The target is a nuclear transport factor 2 family protein from a Planococcus species.

Target sequence: MAIMKTRDFFEQVNQAFLDNDTSFIKENVTEDVVWTMAGEGVIRGKTAFVEFMEKMGMGDDRDGTLTIDNIITEGPQTAVIGKMTGTMEGTMKTYLYCDIYLLDEQQNGKIKELTSFVTEMKE

Starting nanobody, numbered sequentially: QVQLVESGGGLVQPGGSLRLSCAASGFTFRKYGMSWVRQAPGEGFEWVSSIGKDGKKDDGDSAKGRFTTSRDDAKNTLYLQMSNLQPEDTGVYYCATPKGRGFAGGLISWGQGTQVTVSS

Predicted starting complex, target first:
Amino acid sequence: MAIMKTRDFFEQVNQAFLDNDTSFIKENVTEDVVWTMAGEGVIRGKTAFVEFMEKMGMGDDRDGTLTIDNIITEGPQTAVIGKMTGTMEGTMKTYLYCDIYLLDEQQNGKIKELTSFVTEMKE
Amino acid sequence: QVQLVESGGGLVQPGGSLRLSCAASGFTFRKYGMSWVRQAPGEGFEWVSSIGKDGKKDDGDSAKGRFTTSRDDAKNTLYLQMSNLQPEDTGVYYCATPKGRGFAGGLISWGQGTQVTVSS
Repeated sequence: MAIMKTRDFFEQVNQAFLDNDTSFIKENVTEDVVWTMAGEGVIRGKTAFVEFMEKMGMGDDRDGTLTIDNIITEGPQTAVIGKMTGTMEGTMKTYLYCDIYLLDEQQNGKIKELTSFVTEMKE
Repeated sequence: QVQLVESGGGLVQPGGSLRLSCAASGFTFRKYGMSWVRQAPGEGFEWVSSIGKDGKKDDGDSAKGRFTTSRDDAKNTLYLQMSNLQPEDTGVYYCATPKGRGFAGGLISWGQGTQVTVSS
């Protein structure tokens, strides 16, 4: 039986990013995790992943959202698709995102790879 | 649109110094924290240092004692003064802000980077 993660797990991951909750991330990624920010760059290893969350996170802006519109799973890979909002220069901006997770079945479904795609919605 | 443009990289001998600049536009620079990040060949990103909108600095282990981050809000420019450079400091240096796009869990903008090569 393949290890499946539920919508609740990905909601928890999203909430951890919004809250800068590095404890949840530390427990749920592999030591050799790779985080690819498509078109931007790559972060390798749990230490670097956590450091980026702590040092490059959203700061004190608390009005952002990160919602899930759809989840598509095939085998160990899950695409989480949704919208995120944040305020920039007093204006709320909305982005479409797709986060593709590869889970490591050998490690109880810890996140082995995360690939993030983000594009701004123009209105 | 947010734009970050790094400059000042180059080839330097071990023990040498470089001053990197990051010109920012498309946002109110003084309202946001800024960071320096680097990537050595074949490696992932390594955080180098951050400076908050209030001027408070936070340096990574690799930067401590050798690199000084500063900002000039009147010129919308972030600086990294690097001294006593060693071959392991070779890489592409990026400036970044936590405001923008490109985060699975946040809004980060990046520049295109400037190459620093430390070689005899």

All structures and effects on binding described here are computed predictions, not experimental measurements.

## Design 1: S35V

With S35V in CDR1, the modelled interface deteriorates. Ser35 rests against target Met56, whereas valine only grazes target Lys55 and Met58. The binder shifts, and its framework Phe45 loses target Met37, suggesting that the branched side chain fits poorly here. The starting design remains the parent.

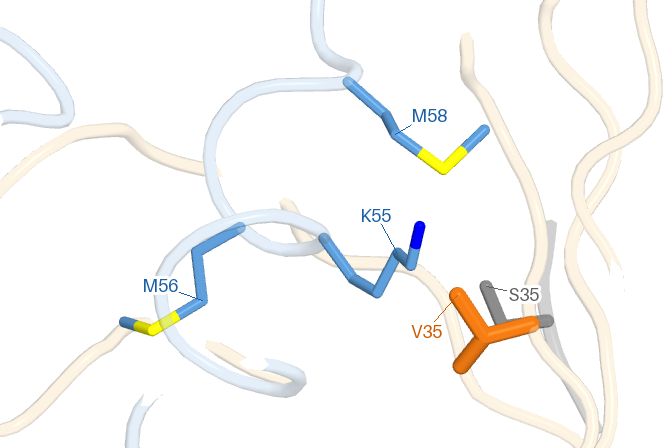
S35V near target Lys55, Met56 and Met58, with the old side chain gray, the new one orange and target residues blue. In every panel, a dashed line is a polar contact in that particular model; the description keeps to bonds found in a majority of the models.

## Design 2: F27L

F27L, also in CDR1, improves the modelled interface, and this design becomes the parent. Phe27 lies against target Met88 and Glu89, while the smaller leucine keeps only a glancing contact with Glu89. The contacts do not explain the gain.

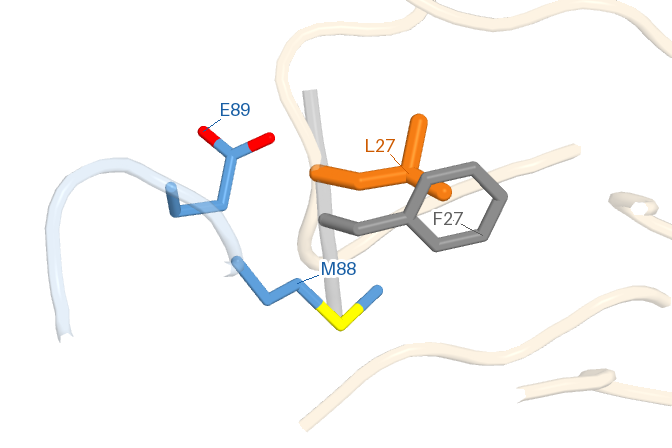
F27L beside target Met88 and Glu89.

## Design 3: T28K

The neighbouring mutation T28K makes the modelled interface deteriorate sharply. Thr28 hydrogen-bonds to target Glu89 through both backbone and side chain. Lysine keeps only the backbone bond and, despite its complementary charge, forms no salt bridge. Binder Tyr32 also loses its bond to that glutamate's backbone. A short, well-placed hydroxyl appears to serve better than a charge on a long chain.

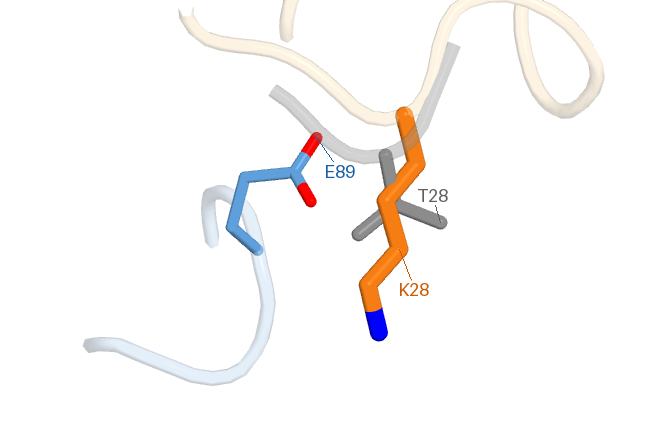
T28K beside target Glu89.

## Design 4: D58Y

D58Y in CDR2 causes a large deterioration of the modelled interface. Asp58 forms a salt bridge with target Lys55; tyrosine still lies against the lysine but cannot pair with its charge. That loss is the likely cause, perhaps compounded by binder Phe45 losing target Met37 and Phe52. A new hydrogen bond from binder Arg101 to the backbone of target Leu18 does not compensate.

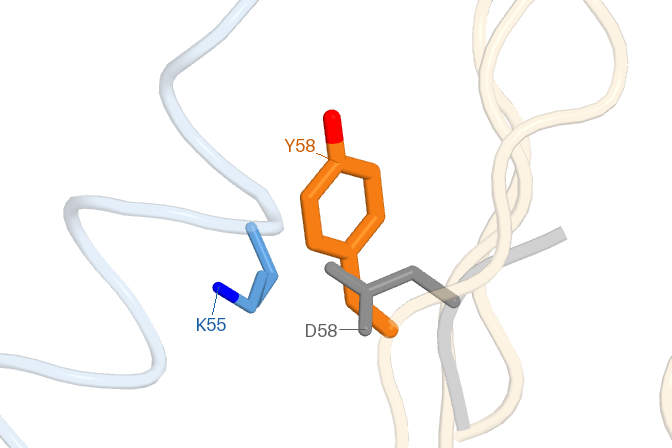
D58Y beside target Lys55.

## Design 5: Y32F

When Y32F removes a hydroxyl from CDR1, the modelled interface deteriorates. Tyr32 presses against target Glu89 and hydrogen-bonds to its side chain and backbone. Phenylalanine makes neither bond and scarcely reaches the glutamate, which suggests that the hydroxyl anchors the ring.

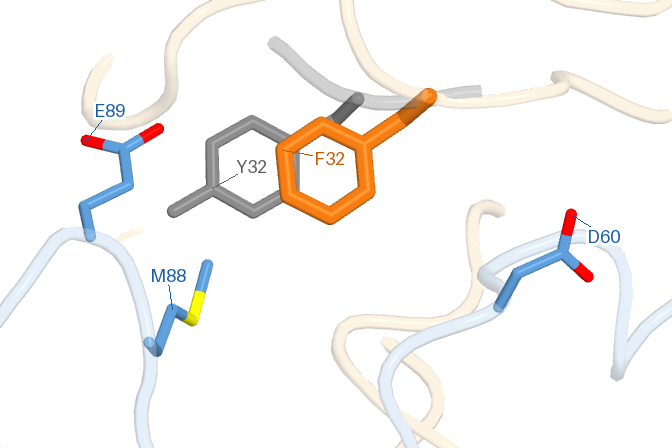
Y32F near target Asp60, Met88 and Glu89.

## Design 6: L27M, Y32D, G100A, F103Y

Combining L27M, Y32D, G100A and F103Y makes the modelled interface deteriorate greatly. CDR3 gains contacts: Ala100 meets target Tyr95, and Tyr103 keeps target Phe17 while adding Leu66, Met84 and a hydrogen bond to Asp99. In CDR1, Met27 remains marginal, and Asp32 loses the tyrosine's hold on target Glu89. A short, like-charged side chain is a plausible liability there, but its effect is not isolated.

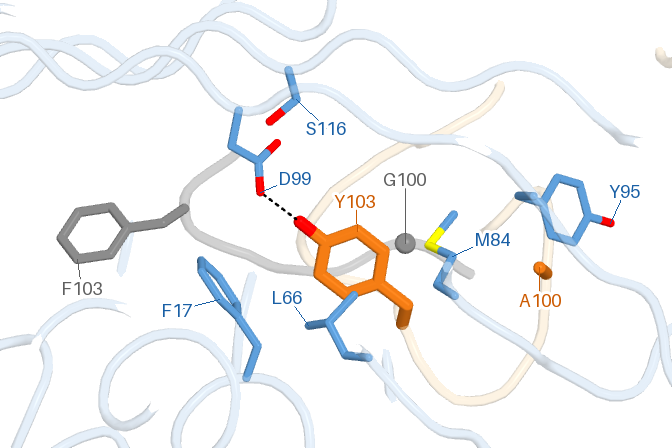
F103Y and G100A near target Phe17, Leu66, Met84, Tyr95 and Asp99, with the parent overlaid on the new pose.

## Design 7: T28I, Y32H, G33A, G102F

Under T28I, Y32H, G33A and G102F together, the modelled interface deteriorates. Ile28 keeps the backbone bond to target Glu89 but lacks threonine's hydroxyl. His32 touches target Met88 and bonds to the Glu89 side chain, though not to its backbone. Ala33 finds no lasting partner, while Phe102 reaches target Met84. The lost hydrogen bonds may outweigh the added nonpolar contact.

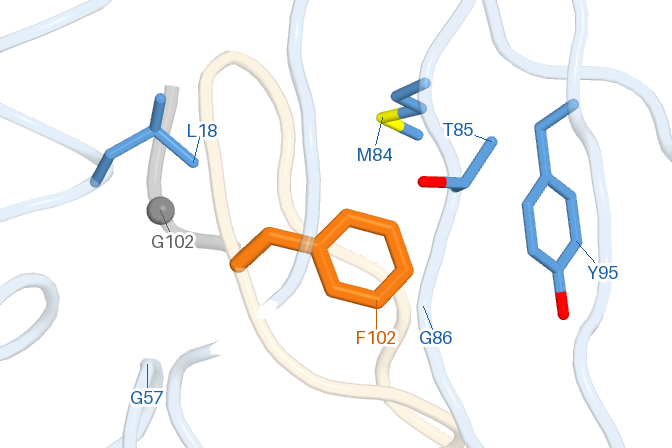
G102F near target Leu18, Met84 and Tyr95, with the parent overlaid on the new pose.

## Design 8: Y32R, G33I, R101G, F103L

Y32R, G33I, R101G and F103L bring a steep deterioration of the modelled interface. Arg32 exchanges tyrosine's hydrogen bonds for a salt bridge with target Glu89, Ile33 meets target Met58, and Gly101 pairs backbones with target Thr87. Residue 103 moves from target Phe17 to Met84. The binder repositions, however, and its Phe45 loses target Met37 and Glu40. The new contacts may come at the expense of better ones, though no single mutation can be blamed.

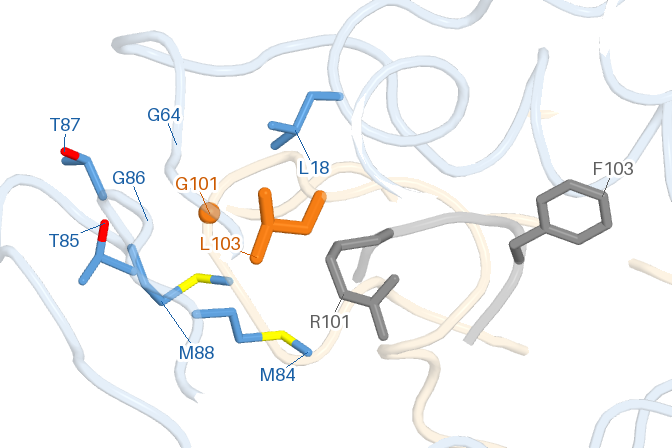
F103L and R101G near target Leu18, Met84 and Thr87, with the parent overlaid on the new pose.

## Design 9: G106P

G106P in CDR3 leaves the modelled interface essentially unchanged. Gly106 has no persistent partner, whereas proline touches target Val118, and binder Lys53 gains a salt bridge with target Asp60. These additions bring no clear benefit, so the parent is retained.

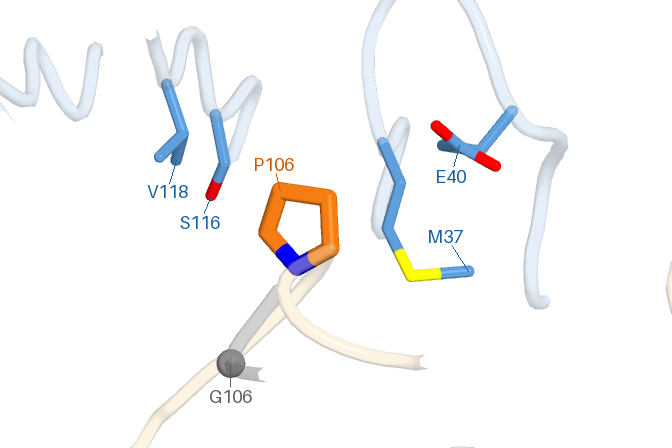
G106P near target Met37, Glu40, Ser116 and Val118, with the parent overlaid on the new pose.

## Design 10: G100F

With G100F in CDR3, the modelled interface improves greatly. Where glycine makes no lasting contact, the phenyl ring lies across target Met84, Thr85, Gly86 and Tyr95. Because Gly86 has no side chain, these strands probably offer room for a broad ring to bury nonpolar surface. Binder Tyr32 also gains contact with target Arg62. The new parent carries F27L and G100F.

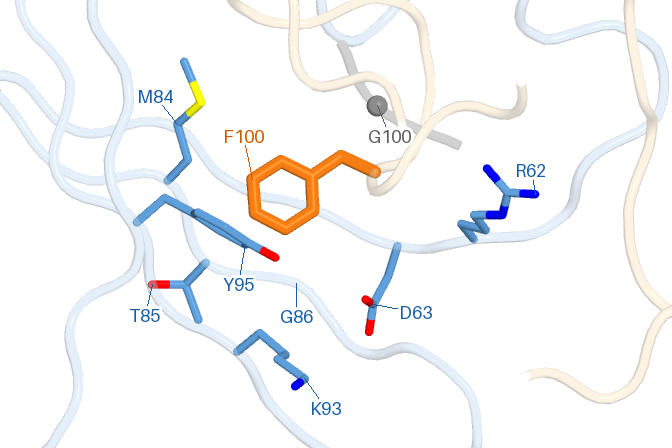
G100F beside target Met84, Thr85, Gly86 and Tyr95.

## Design 11: G33Y, R101K, A104G, G106R

Together, G33Y, R101K, A104G and G106R improve the modelled interface, and all four pass into the parent. The binder settles into a different pose, and two glycines with only faint contacts give way to well-engaged residues. Tyr33 lies against target Met58 and hydrogen-bonds to the backbone of target Lys55. Arg106 contacts target Phe17 and Met84, hydrogen-bonds to Asn14 and forms a salt bridge with Asp99, a mixed environment suited to its long chain and charged tip.

Lys101 gives up arginine's salt bridge with target Asp19, and its backbone pairing moves from target Asp63 to Arg62. Gly104 loses alanine's contact with target Leu66. The gain belongs to the set, since no mutation is tested alone.

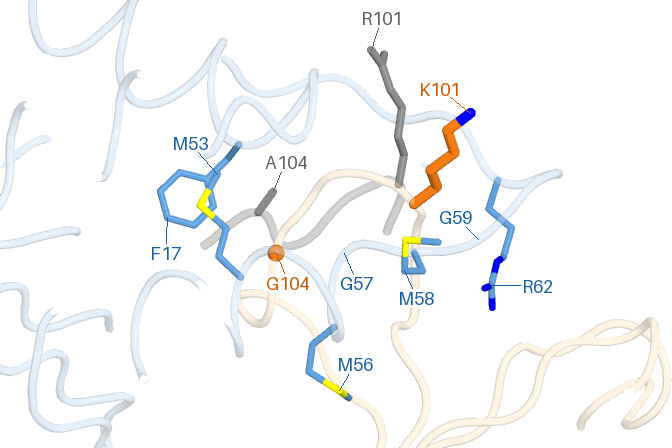
R101K and A104G near target Phe17, Met53, Met56, Gly59 and Arg62.

## Design 12: K31N

After K31N in CDR1, the modelled interface is much the same, and the parent stays. Lysine only brushes target Asp61, and asparagine likewise brushes Asp60, consistent with a peripheral position.

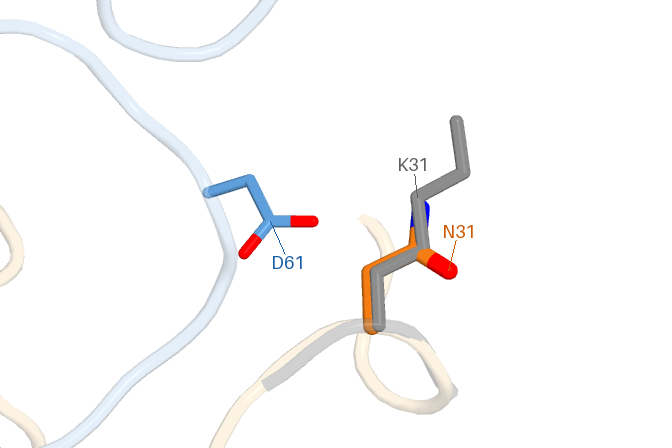
K31N near target Asp61.

## Design 13: F103L

F103L, now on its own, has no appreciable effect on the modelled interface and is not kept. Phe103 contacts target Leu18, Gly64, Thr65 and Met84; leucine retains Met84 and trades the others for Leu66. In this parent, a smaller hydrophobic side chain seems sufficient.

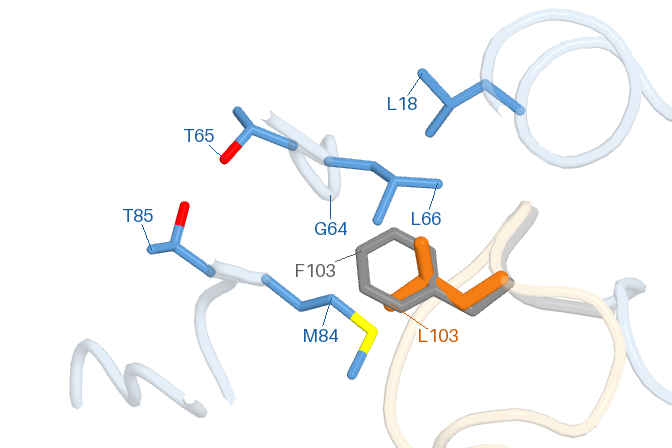
F103L among target Leu18, Gly64, Thr65, Leu66 and Met84.

## Design 14: G26D

With G26D in CDR1, the modelled interface holds steady. Gly26 only skims target Glu89, and aspartate has no consistent partner, so little is at stake. The parent keeps its glycine.

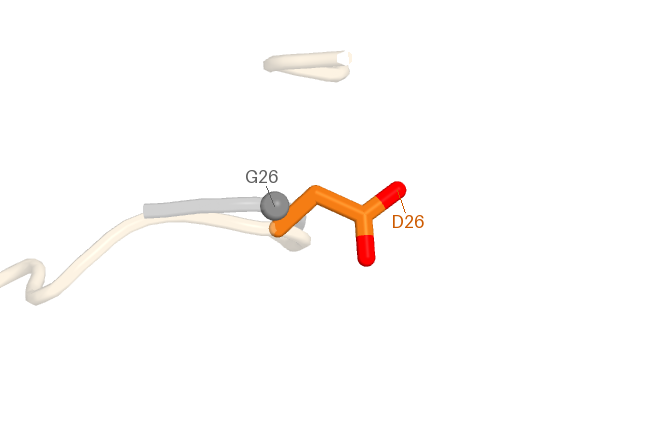
G26D, with no target residue close enough to be drawn.

## Design 15: G104I

G104I in CDR3 makes the modelled interface deteriorate. Gly104 lightly touches a largely nonpolar target patch that includes Phe17, Trp35, Phe52 and Met53. Isoleucine gains no firm hold, merely grazing target Leu18, Met53 and Gly57, while binder Pro98 loses target Met56 and its backbone bond to target Arg62. The added bulk probably disturbs the seating of the loop.

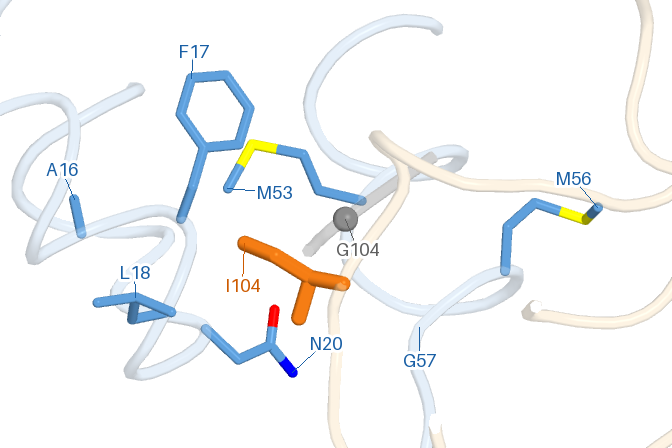
G104I near target Phe17, Leu18, Met53, Met56 and Gly57.

## The final design and what the target favors

Design 11 is the best overall. It carries F27L, G33Y, G100F, R101K, A104G and G106R, and its confidently modelled interface is greatly improved over the start.

Final sequence: QVQLVESGGGLVQPGGSLRLSCAASGLTFRKYYMSWVRQAPGEGFEWVSSIGKDGKKDDGDSAKGRFTTSRDDAKNTLYLQMSNLQPEDTGVYYCATPKFKGFGGRLISWGQGTQVTVSS

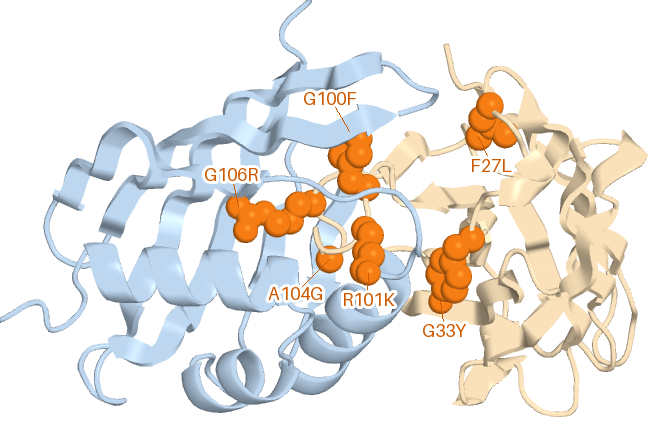
The final complex, with the target pale blue, the binder pale orange and side chains that differ from the start as orange spheres.

The predictions favor broad nonpolar contact supported by precise polar bonds. In the framework, Val37, Phe45, Trp47 and Trp110 cover the target's Met37–Ile43 region and Glu51–Met56 helix, although no mutation tests them. In CDR3, the clearest preference is for an aromatic ring at 100, over target Gly86 and Tyr95. Position 103 accepts phenylalanine or leucine, and 104 is best kept small. Tyr33 and Arg106, the latter paired with target Asp99, are favored as part of a group.

The favored polar anchors are the hydroxyls of binder Thr28 and Tyr32, directed at target Glu89, and the carboxylate of binder Asp58, facing target Lys55. Leucine is preferred to phenylalanine at binder position 27, while 26 and 31 tolerate the mutations tried. The predictions argue against branched bulk at binder positions 35 and 104, and against giving up a polar anchor for extra contact elsewhere.